Designing a minibinder for an HxlR family transcriptional regulator

The target is an HxlR family transcriptional regulator: MQPSHAEMTNDTSINDAVNPETSSAESLDDAAFDHPCPIRDVLDRIGDRWSLLILEALAQKTLRFNELHRHIDDISRQMLSRTLKRLEADGFIHRTIYAEVPPRVEYTLTPLGHSFLQPMQLLIQWADKNHAEICRSRRQARQRDA

The starting binder is: SIRYEIADLWEAFAKQMKELIDLYEEVKRKGGEGAREKKREIRRQMRRLVRAFERALIRVVERAS

Predicted complex (target, then binder):
Amino acid sequence: MQPSHAEMTNDTSINDAVNPETSSAESLDDAAFDHPCPIRDVLDRIGDRWSLLILEALAQKTLRFNELHRHIDDISRQMLSRTLKRLEADGFIHRTIYAEVPPRVEYTLTPLGHSFLQPMQLLIQWADKNHAEICRSRRQARQRDA
Amino acid sequence: SIRYEIADLWEAFAKQMKELIDLYEEVKRKGGEGAREKKREIRRQMRRLVRAFERALIRVVERAS
């Protein structure tokens, strides 16, 4: 007498429909004592105001050190240098050195840097768009009165 | 400008969230009686912090318009 091999289902397409009950986030949190929280690490590395301002500036275009320093009010050269080194080491920016006399150094935003800024860029772009529209309306109203 | 206000909010949020994460991890690591309720309270505080940050961002954007 053999136990029957129950072929319970051959329908694998149902698995896709049932997956809403599966939660993967629960198991990652419970196993975190040997794997530090990734969010905590990210916040520790780029949670300062200078990191955000540098990344935002480089999202617009490639910049040199002195251009970044002029673009960001009140940052010291020491803080800018330290922050750039950290952002490069973590892969948020890329530093390129051109063999010139004197050497030219440029900074660019990496795809990782762009992906961090996406939610912030949406909010900033909304503000810039709406502000420009309001200014246009004011100019038109003044021209009609003139 | 709006960029500097957003950067200041980001830094404040990051500092406070790191403190909550550190507390959550300590409670999780120690375990014991009451740990489940403490973790639940810390998650509520994390959610409140996220909502406060979102509201502050919206207010900064609205003032710039």
């Amino acid at each position: 007498m053999q136990p029957s091999h129950a072929e319970m289902t051959n329908d694998t397409s149902i698995n896709d429909a049932v997956n809403p009950e599966t939660s993967s986030a629960e198991s990652l949190d419970d196993a975190a004592f040997d794997h530090p929280c990734p969010i905590r690490d990210v916040l520790d590395r780029i949670g300062d105001r200078w990191s955000l301002l540098i990344l935002e500036a480089l999202a617009q275009k490639t910049l040199r050190f002195n251009e970044l320093h002029r673009h960001i009010d009140d940052i010291s050269r020491q803080m800018l240098s330290r922050t750039l080194k950290r952002l490069e080491a973590d892969g948020f920016i890329h530093r390129t050195i051109y063999a010139e006399v004197p050497p030219r150094v440029e900074y660019t935003l990496t795809p990782l840097g762009h992906s961090f800024l996406q939610p912030m860029q949406l909010l900033i772009q909304w503000a810039d768009k709406n502000h420009a529209e309001i200014c246009r309306s004011r100019r038109q109203a003044r021209q009609r009165d003139a | 400008s709006i960029r500097y206000e957003i950067a200041d909010l980001w830094e404040a949020f990051a500092k406070q969230m790191k403190e909550l994460i550190d507390l959550y991890e300590e409670v999780k690591r120690k375990g014991g009686e009451g740990a489940r309720e403490k973790k639940r309270e810390i998650r509520r505080q994390m959610r409140r912090l996220v909502r406060a940050f979102e509201r502050a961002l919206i207010r900064v954007v609205e003032r710039a318009s």

All structures and binding effects here are computed predictions, and experiments might show something different.

1. Problem: Binder Ile6 rests on target Ile124, and binder Ile21 on target Ile39 and Arg40. What happens with Ile6 to Val and Ile21 to Trp? Solution: The mutant is predicted to be damaging. Trp21 reaches target Phe33, Cys37 and Arg40 but leaves Ile39, while Val6 only grazes the target. Either change may loosen the hydrophobic fit, and the parent sequence stays.

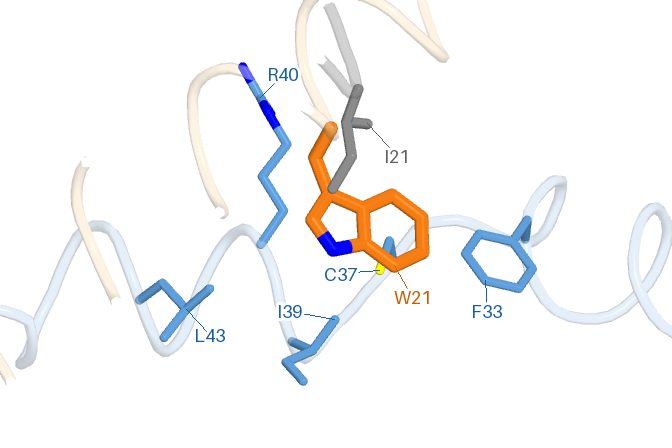
Ile21 (gray) to Trp (orange), with target Phe33, Ile39 and Arg40 in blue. Only one of the repeated predictions is pictured each time, with dashes for its possible hydrogen bonds; the text counts only contacts that most of the models share.

2. Problem: Binder Ser65 brushes target His131, while binder Lys28, Arg59 and Glu62 lack steady partners. How do Lys28 to Arg, Arg59 to Asp, Glu62 to Ile and Ser65 to His fare? Solution: Together they are predicted to be advantageous and enter the parent sequence. Asp59 pairs with target Arg138, Ile62 meets target Ile134 and Cys135, and His65 lies against target His131; Arg28 stays free. The second helix's end seems better anchored, though no change is tested alone.

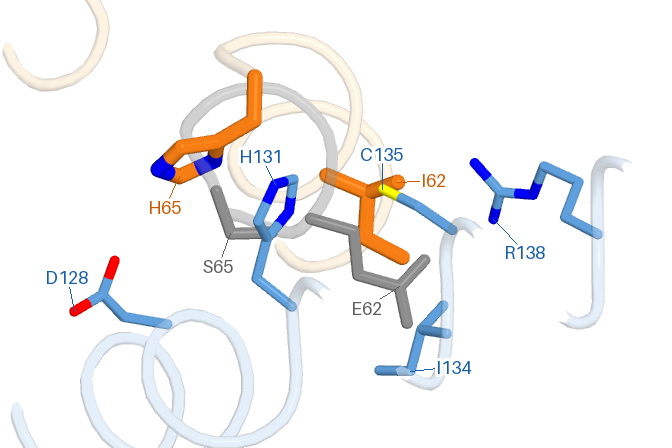
Glu62 to Ile and Ser65 to His, near target His131, Ile134 and Cys135.

3. Problem: Binder Lys18 lies against target Arg40 and Leu43 and forms a salt bridge with Asp44. Binder Arg43 touches target Phe33 and pairs with Asp34. What about Lys18 to Glu with Arg43 to Tyr? Solution: This pair is predicted to be damaging. The binder shifts, Glu18 sits near target Asp44, and Tyr43 meets target Asp29. Lost salt bridges and repulsion between acids are plausible causes.

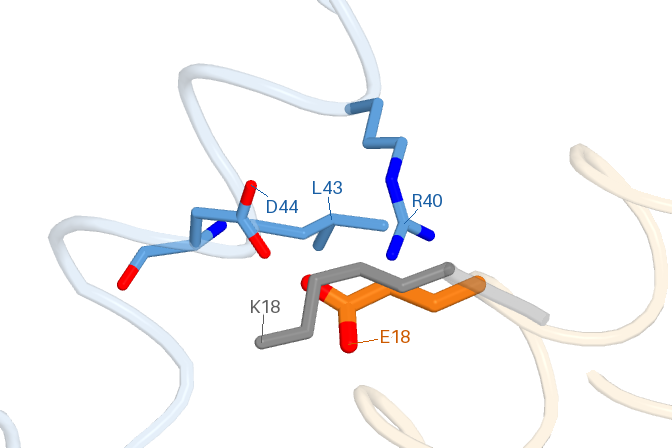
Lys18 to Glu, beside target Arg40, Leu43 and Asp44.

4. Problem: Binder Val61 sits against target Ile124, Ala127 and Asp128. What does Val61 to Lys do? Solution: The change is predicted to be damaging. Lys61 loses target Ala127 and touches Asp128 without forming a salt bridge, suggesting that a compact nonpolar side chain suits this spot better.

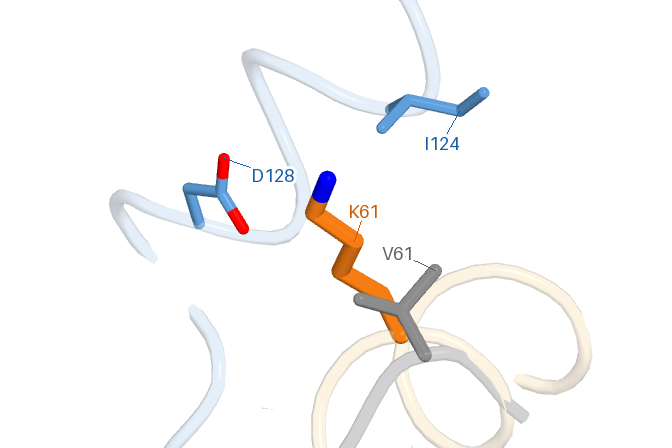
Val61 to Lys, with target Ile124 and Asp128.

5. Problem: Binder Asp22 forms a salt bridge with target Arg40. What follows from Asp22 to Gln? Solution: It is predicted to be tolerated, with no clear difference, and the parent sequence keeps Asp22. Gln22 hardly reaches that arginine, so the bridge probably contributes little.

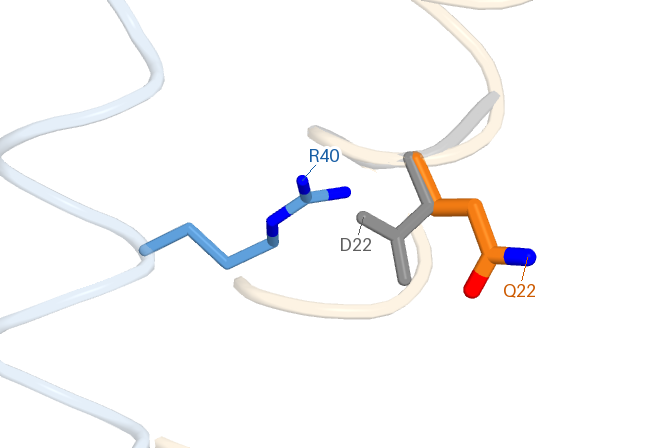
Asp22 to Gln, beside target Arg40.

6. Problem: Binder Tyr4 contacts target Leu53 and Asp73 and hydrogen bonds to the backbone of His71 and Asp73. Binder Ala14 touches target Leu43 and Gly47; binder Arg28 and Lys39 have no steady partners. What of Tyr4 to Leu, Ala14 to Gly, Arg28 to Met and Lys39 to Met? Solution: The combination is predicted to be severely damaging. The binder moves, Leu4 and Gly14 make only faint contact, and neither methionine engages. Losing tyrosine's hydrogen bonds may matter, as may glycine's tendency to destabilize helices.

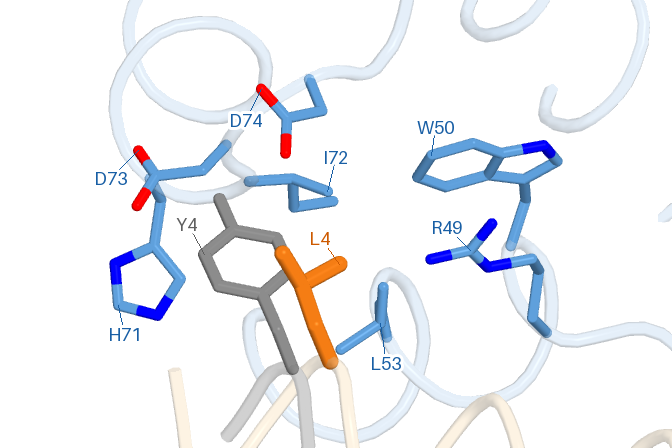
Tyr4 to Leu, among target Leu53, His71 and Asp73.

7. Problem: Binder Tyr4 bonds to the target's Asp73 loop, and binder Val61 touches target Ile124, Ala127 and Asp128. How do Tyr4 to Arg and Val61 to Leu compare? Solution: They are predicted to be damaging. Arg4 pairs with target Asp74 but approaches the positive Arg49, and Leu61 retains only target Ile124. The new bridge apparently cannot replace the lost contacts.

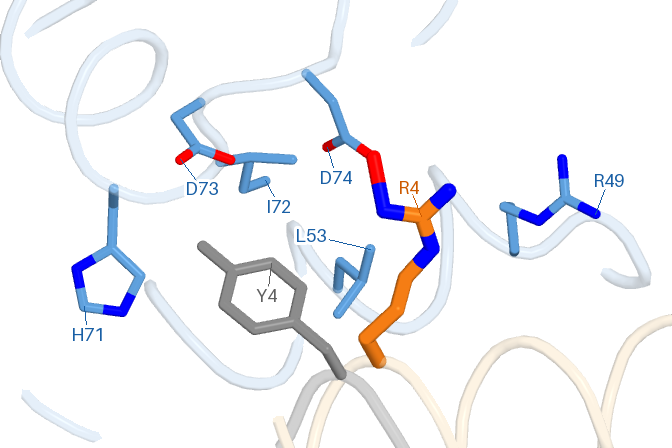
Tyr4 to Arg, near target Arg49, Asp73 and Asp74.

8. Problem: Binder Ala12 has no regular partner, and binder Ala14 faces target Leu43 and Gly47. What comes of Ala12 to Ser and Ala14 to Ser? Solution: The mutant is predicted to be advantageous and becomes the parent sequence. Ser14 keeps both contacts and hydrogen bonds to the backbone of target Gly47, while Ser12 stays free. That bond is a likely reason, although the two changes are not separated.

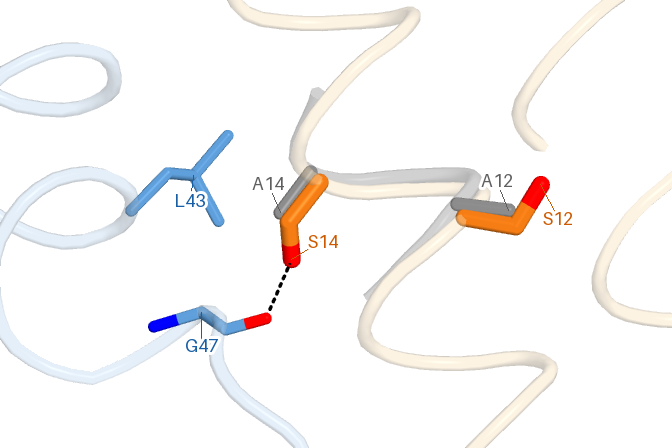
Ala12 to Ser and Ala14 to Ser, with target Leu43 and Gly47.

9. Problem: Binder Leu57 lies against target Met120 and Leu123. What is the effect of Leu57 to Val? Solution: Predicted to be advantageous, it joins the parent sequence. Val57 keeps both partners, while target Met120 trades contact with binder Trp10 for binder Ile6. The smaller residue may let the helices settle, but the contacts give no clear explanation.

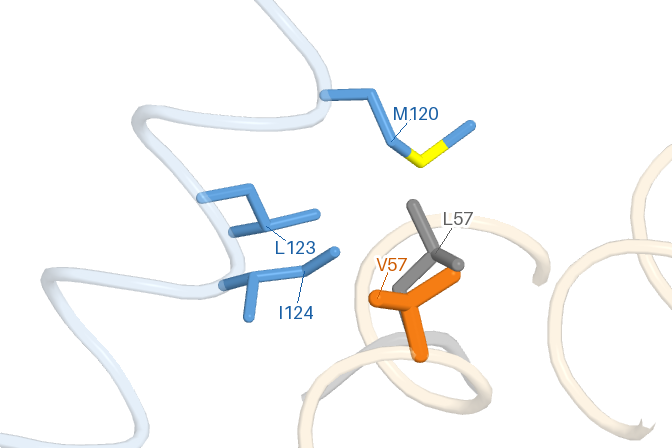
Leu57 to Val, beside target Met120 and Leu123.

10. Problem: Binder Ala7 touches target Arg49 and Leu53, binder Glu54 touches target Leu123, and binder His65 engages target Asp128 and His131; binder Arg40 is free. What about Ala7 to Met, Arg40 to Trp, Glu54 to Ile and His65 to Asn? Solution: The set is predicted to be severely damaging. The binder cannot be placed reliably, so its contacts are unknown. Crowding at position 7 is one possibility.

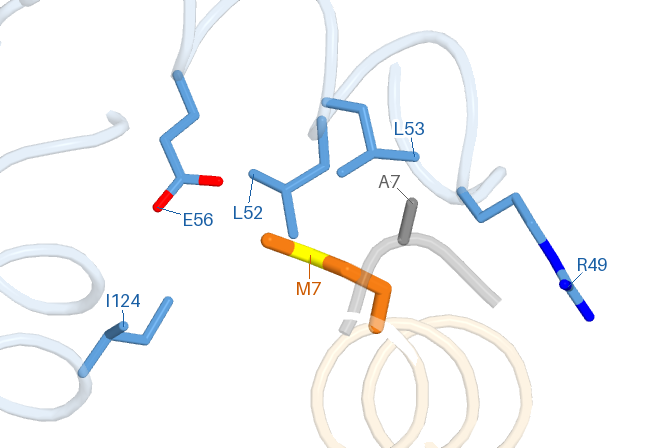
Ala7 to Met, with target Arg49 and Leu53.

11. Problem: Binder Tyr4 holds target Leu53 and Asp73, binder Tyr24 touches target Pro36, and binder Ile58 meets target Leu123, Trp126 and Ala127; binder Arg44 is free. How do Tyr4 to Leu, Tyr24 to Trp, Arg44 to Val and Ile58 to Trp fare? Solution: These changes are predicted to be highly damaging. Although Trp24 adds target Phe33, Leu4 merely skims target Leu53 and Trp58 keeps only target Trp126; Val44 stays free. Both helices probably fit less well.

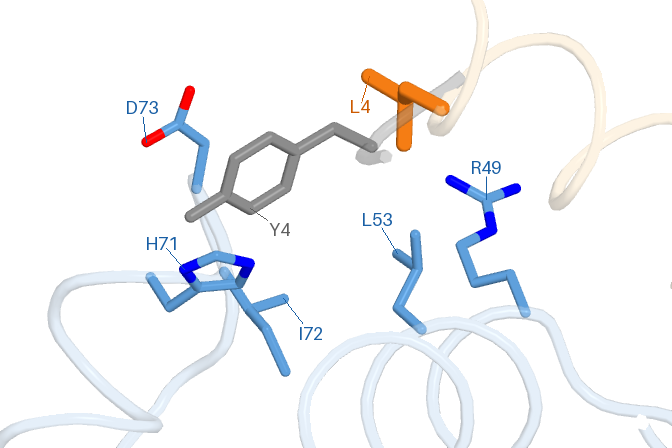
Tyr4 to Leu, near target Leu53 and Asp73.

12. Problem: Binder Tyr4 and Ala7 share target Leu53 and also touch target Asp73 and Arg49, respectively. What happens with Tyr4 to Met and Ala7 to Arg? Solution: The mutant is predicted to be severely damaging, and no dependable arrangement emerges. Methionine lacks tyrosine's hydroxyl, and arginine might crowd or repel target Arg49.

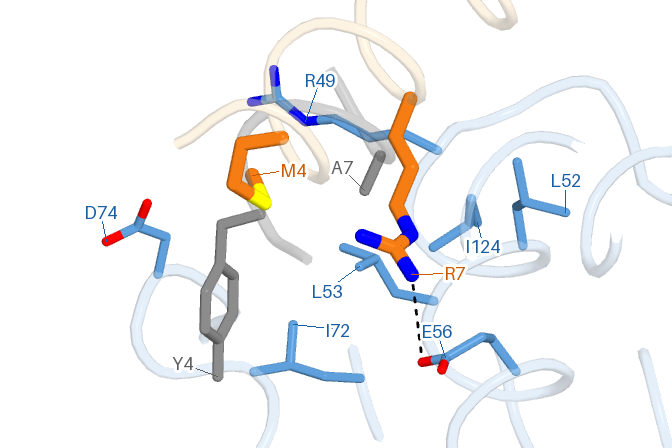
Tyr4 to Met and Ala7 to Arg, with target Arg49 and Leu53.

13. Problem: Binder Tyr24 leans on target Pro36. What does Tyr24 to His do? Solution: The change is predicted to be tolerated, essentially neutral, and is not kept. His24 touches target Phe33 instead, perhaps exchanging one modest contact for another.

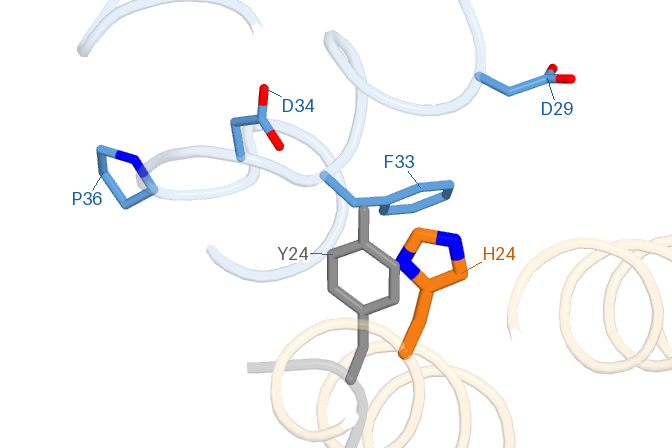
Tyr24 to His, beside target Phe33 and Pro36.

14. Problem: Binder Glu11 touches target Asp48 and Arg49, bonding to the latter's backbone. Binder His65 touches target His131 and hydrogen bonds to Asp128. What of Glu11 to Gln with His65 to Trp? Solution: The pair is predicted to be damaging. Gln11 preserves its contacts, while Trp65 keeps target His131 but loses the hydrogen bond. That loss, or removing a negative charge near target Arg49, could be responsible.

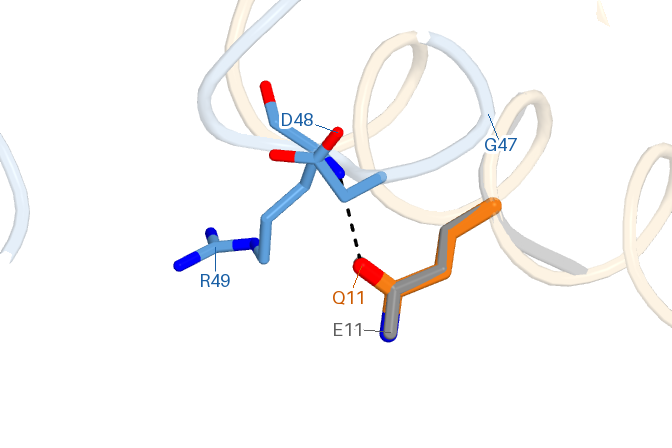
Glu11 to Gln, near target Asp48 and Arg49.

15. Problem: Binder Ser14 sits against target Leu43 and Gly47, and binder Val57 against target Met120 and Leu123. What follows from Ser14 to Met and Val57 to Trp? Solution: Together they are predicted to be highly damaging. The binder's placement becomes uncertain, possibly because one or both sites lack room for the added bulk.

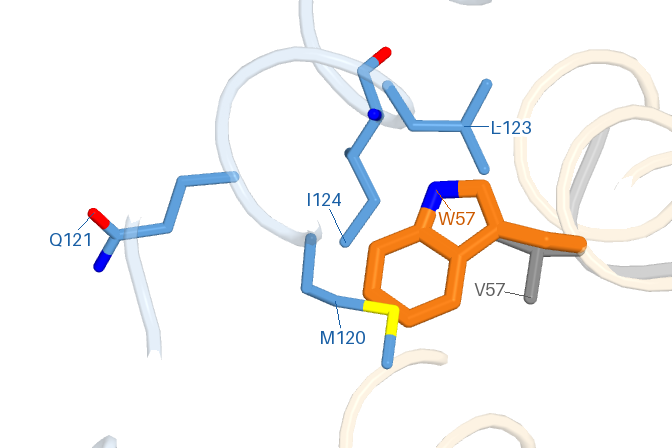
Val57 to Trp, overlaid on the parent complex near target Met120 and Leu123.

16. Problem: Binder Ala7 rests on target Arg49 and Leu53. How does Ala7 to Glu fare? Solution: Even alone, it is predicted to be severely damaging, leaving no trustworthy model of the complex. Despite the nearby positive charge, the site probably needs a small residue, consistent with the methionine and arginine mutants.

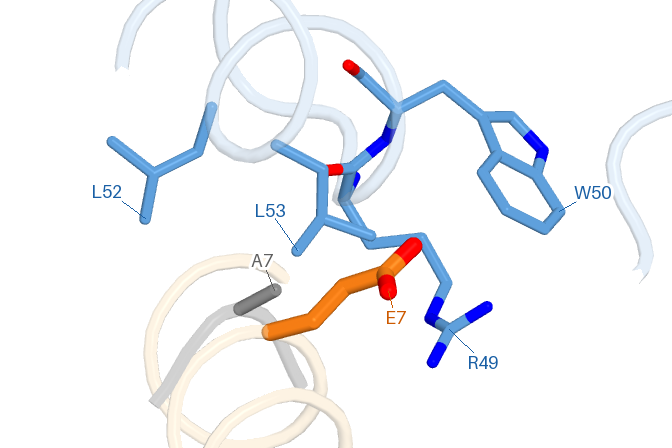
Ala7 to Glu, overlaid on the parent complex near target Arg49 and Leu53.

17. Problem: Binder Arg3 touches target Leu53, binder Asp8 pairs with target Arg49, binder Tyr24 meets target Pro36, and binder Arg47 grazes target Glu26 and Phe33. What about Arg3 to Val, Asp8 to Glu, Tyr24 to His and Arg47 to Tyr? Solution: The mutant is predicted to be tolerated, about level with the parent sequence, which stays. Val3 contacts target Leu53 and Glu56, Tyr47 meets target Asp29, and Glu8 and His24 make little contact. Binder Glu11 takes over the bridge to target Arg49, so gains and losses may cancel.

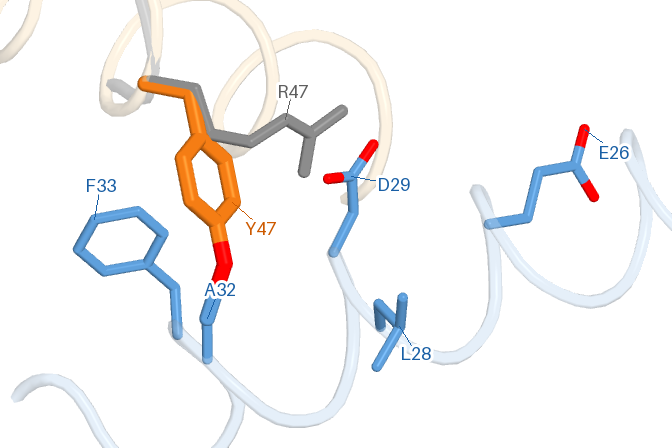
Arg47 to Tyr, with target Glu26, Asp29 and Phe33.

18. Problem: Binder Trp10 lies among target Leu43, Ile46, Gly47, Leu52 and Phe116, bonding to the Ile46 backbone. What is the effect of Trp10 to Tyr? Solution: It is predicted to be tolerated, with no evident gain, so Trp10 remains. Tyr10 keeps the hydrogen bond and most neighbours, exchanging target Leu43 for Asp48. Either aromatic donor seems to fit.

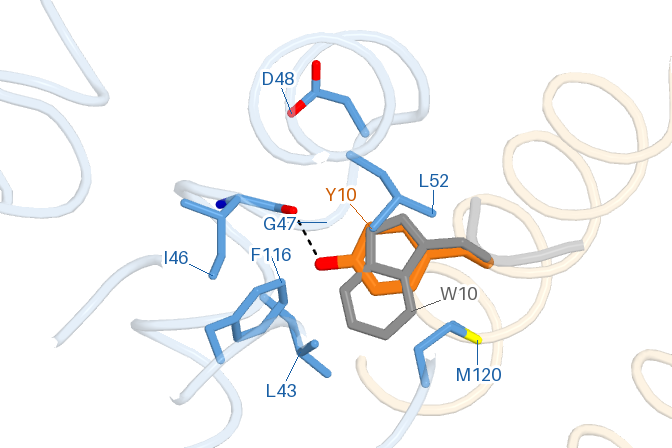
Trp10 to Tyr, among target Ile46, Leu52 and Phe116.

The best design carries the changes of mutants 2, 8 and 9 and is predicted to be far better than the start, with a confidently modelled interface: SIRYEIADLWESFSKQMKELIDLYEEVRRKGGEGAREKKREIRRQMRRLVRAFERAVIDVVIRAH

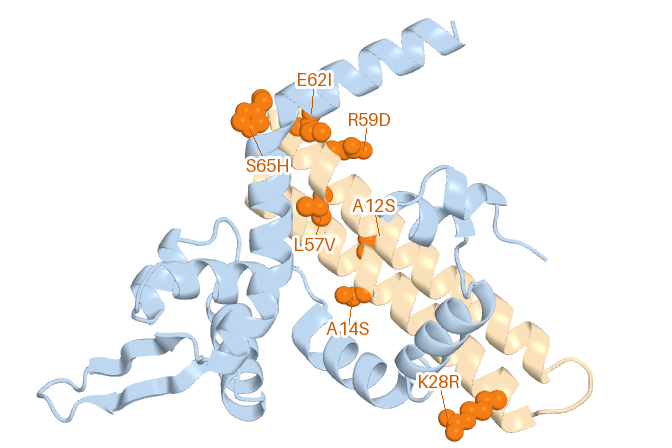
The final complex, with the target pale blue, the binder pale orange and changed side chains as orange spheres.

On the binder's first helix, the predictions favor tyrosine at position 4 against target Leu53 and Asp73, alanine at 7, and an aromatic hydrogen bond donor at 10. They also favor a small residue at 14, where serine can bond to target Gly47, and probably lysine at 18 opposite target Asp44. Positions 22 and 24 look more forgiving.

On the second helix, they favor compact valines at 57 and 61 against the target's Met120 to Ala127 stretch, with isoleucine retained at 58. Binder Asp59, Ile62 and His65 are favored as a group, reaching target Arg138, Ile134 and His131. The predictions argue against long side chains at 7 and lysine at 61. Less certainly, because these changes come in combinations, they discourage replacing Tyr4, reversing the charge at 18, and adding bulk at 14, 57 or 58.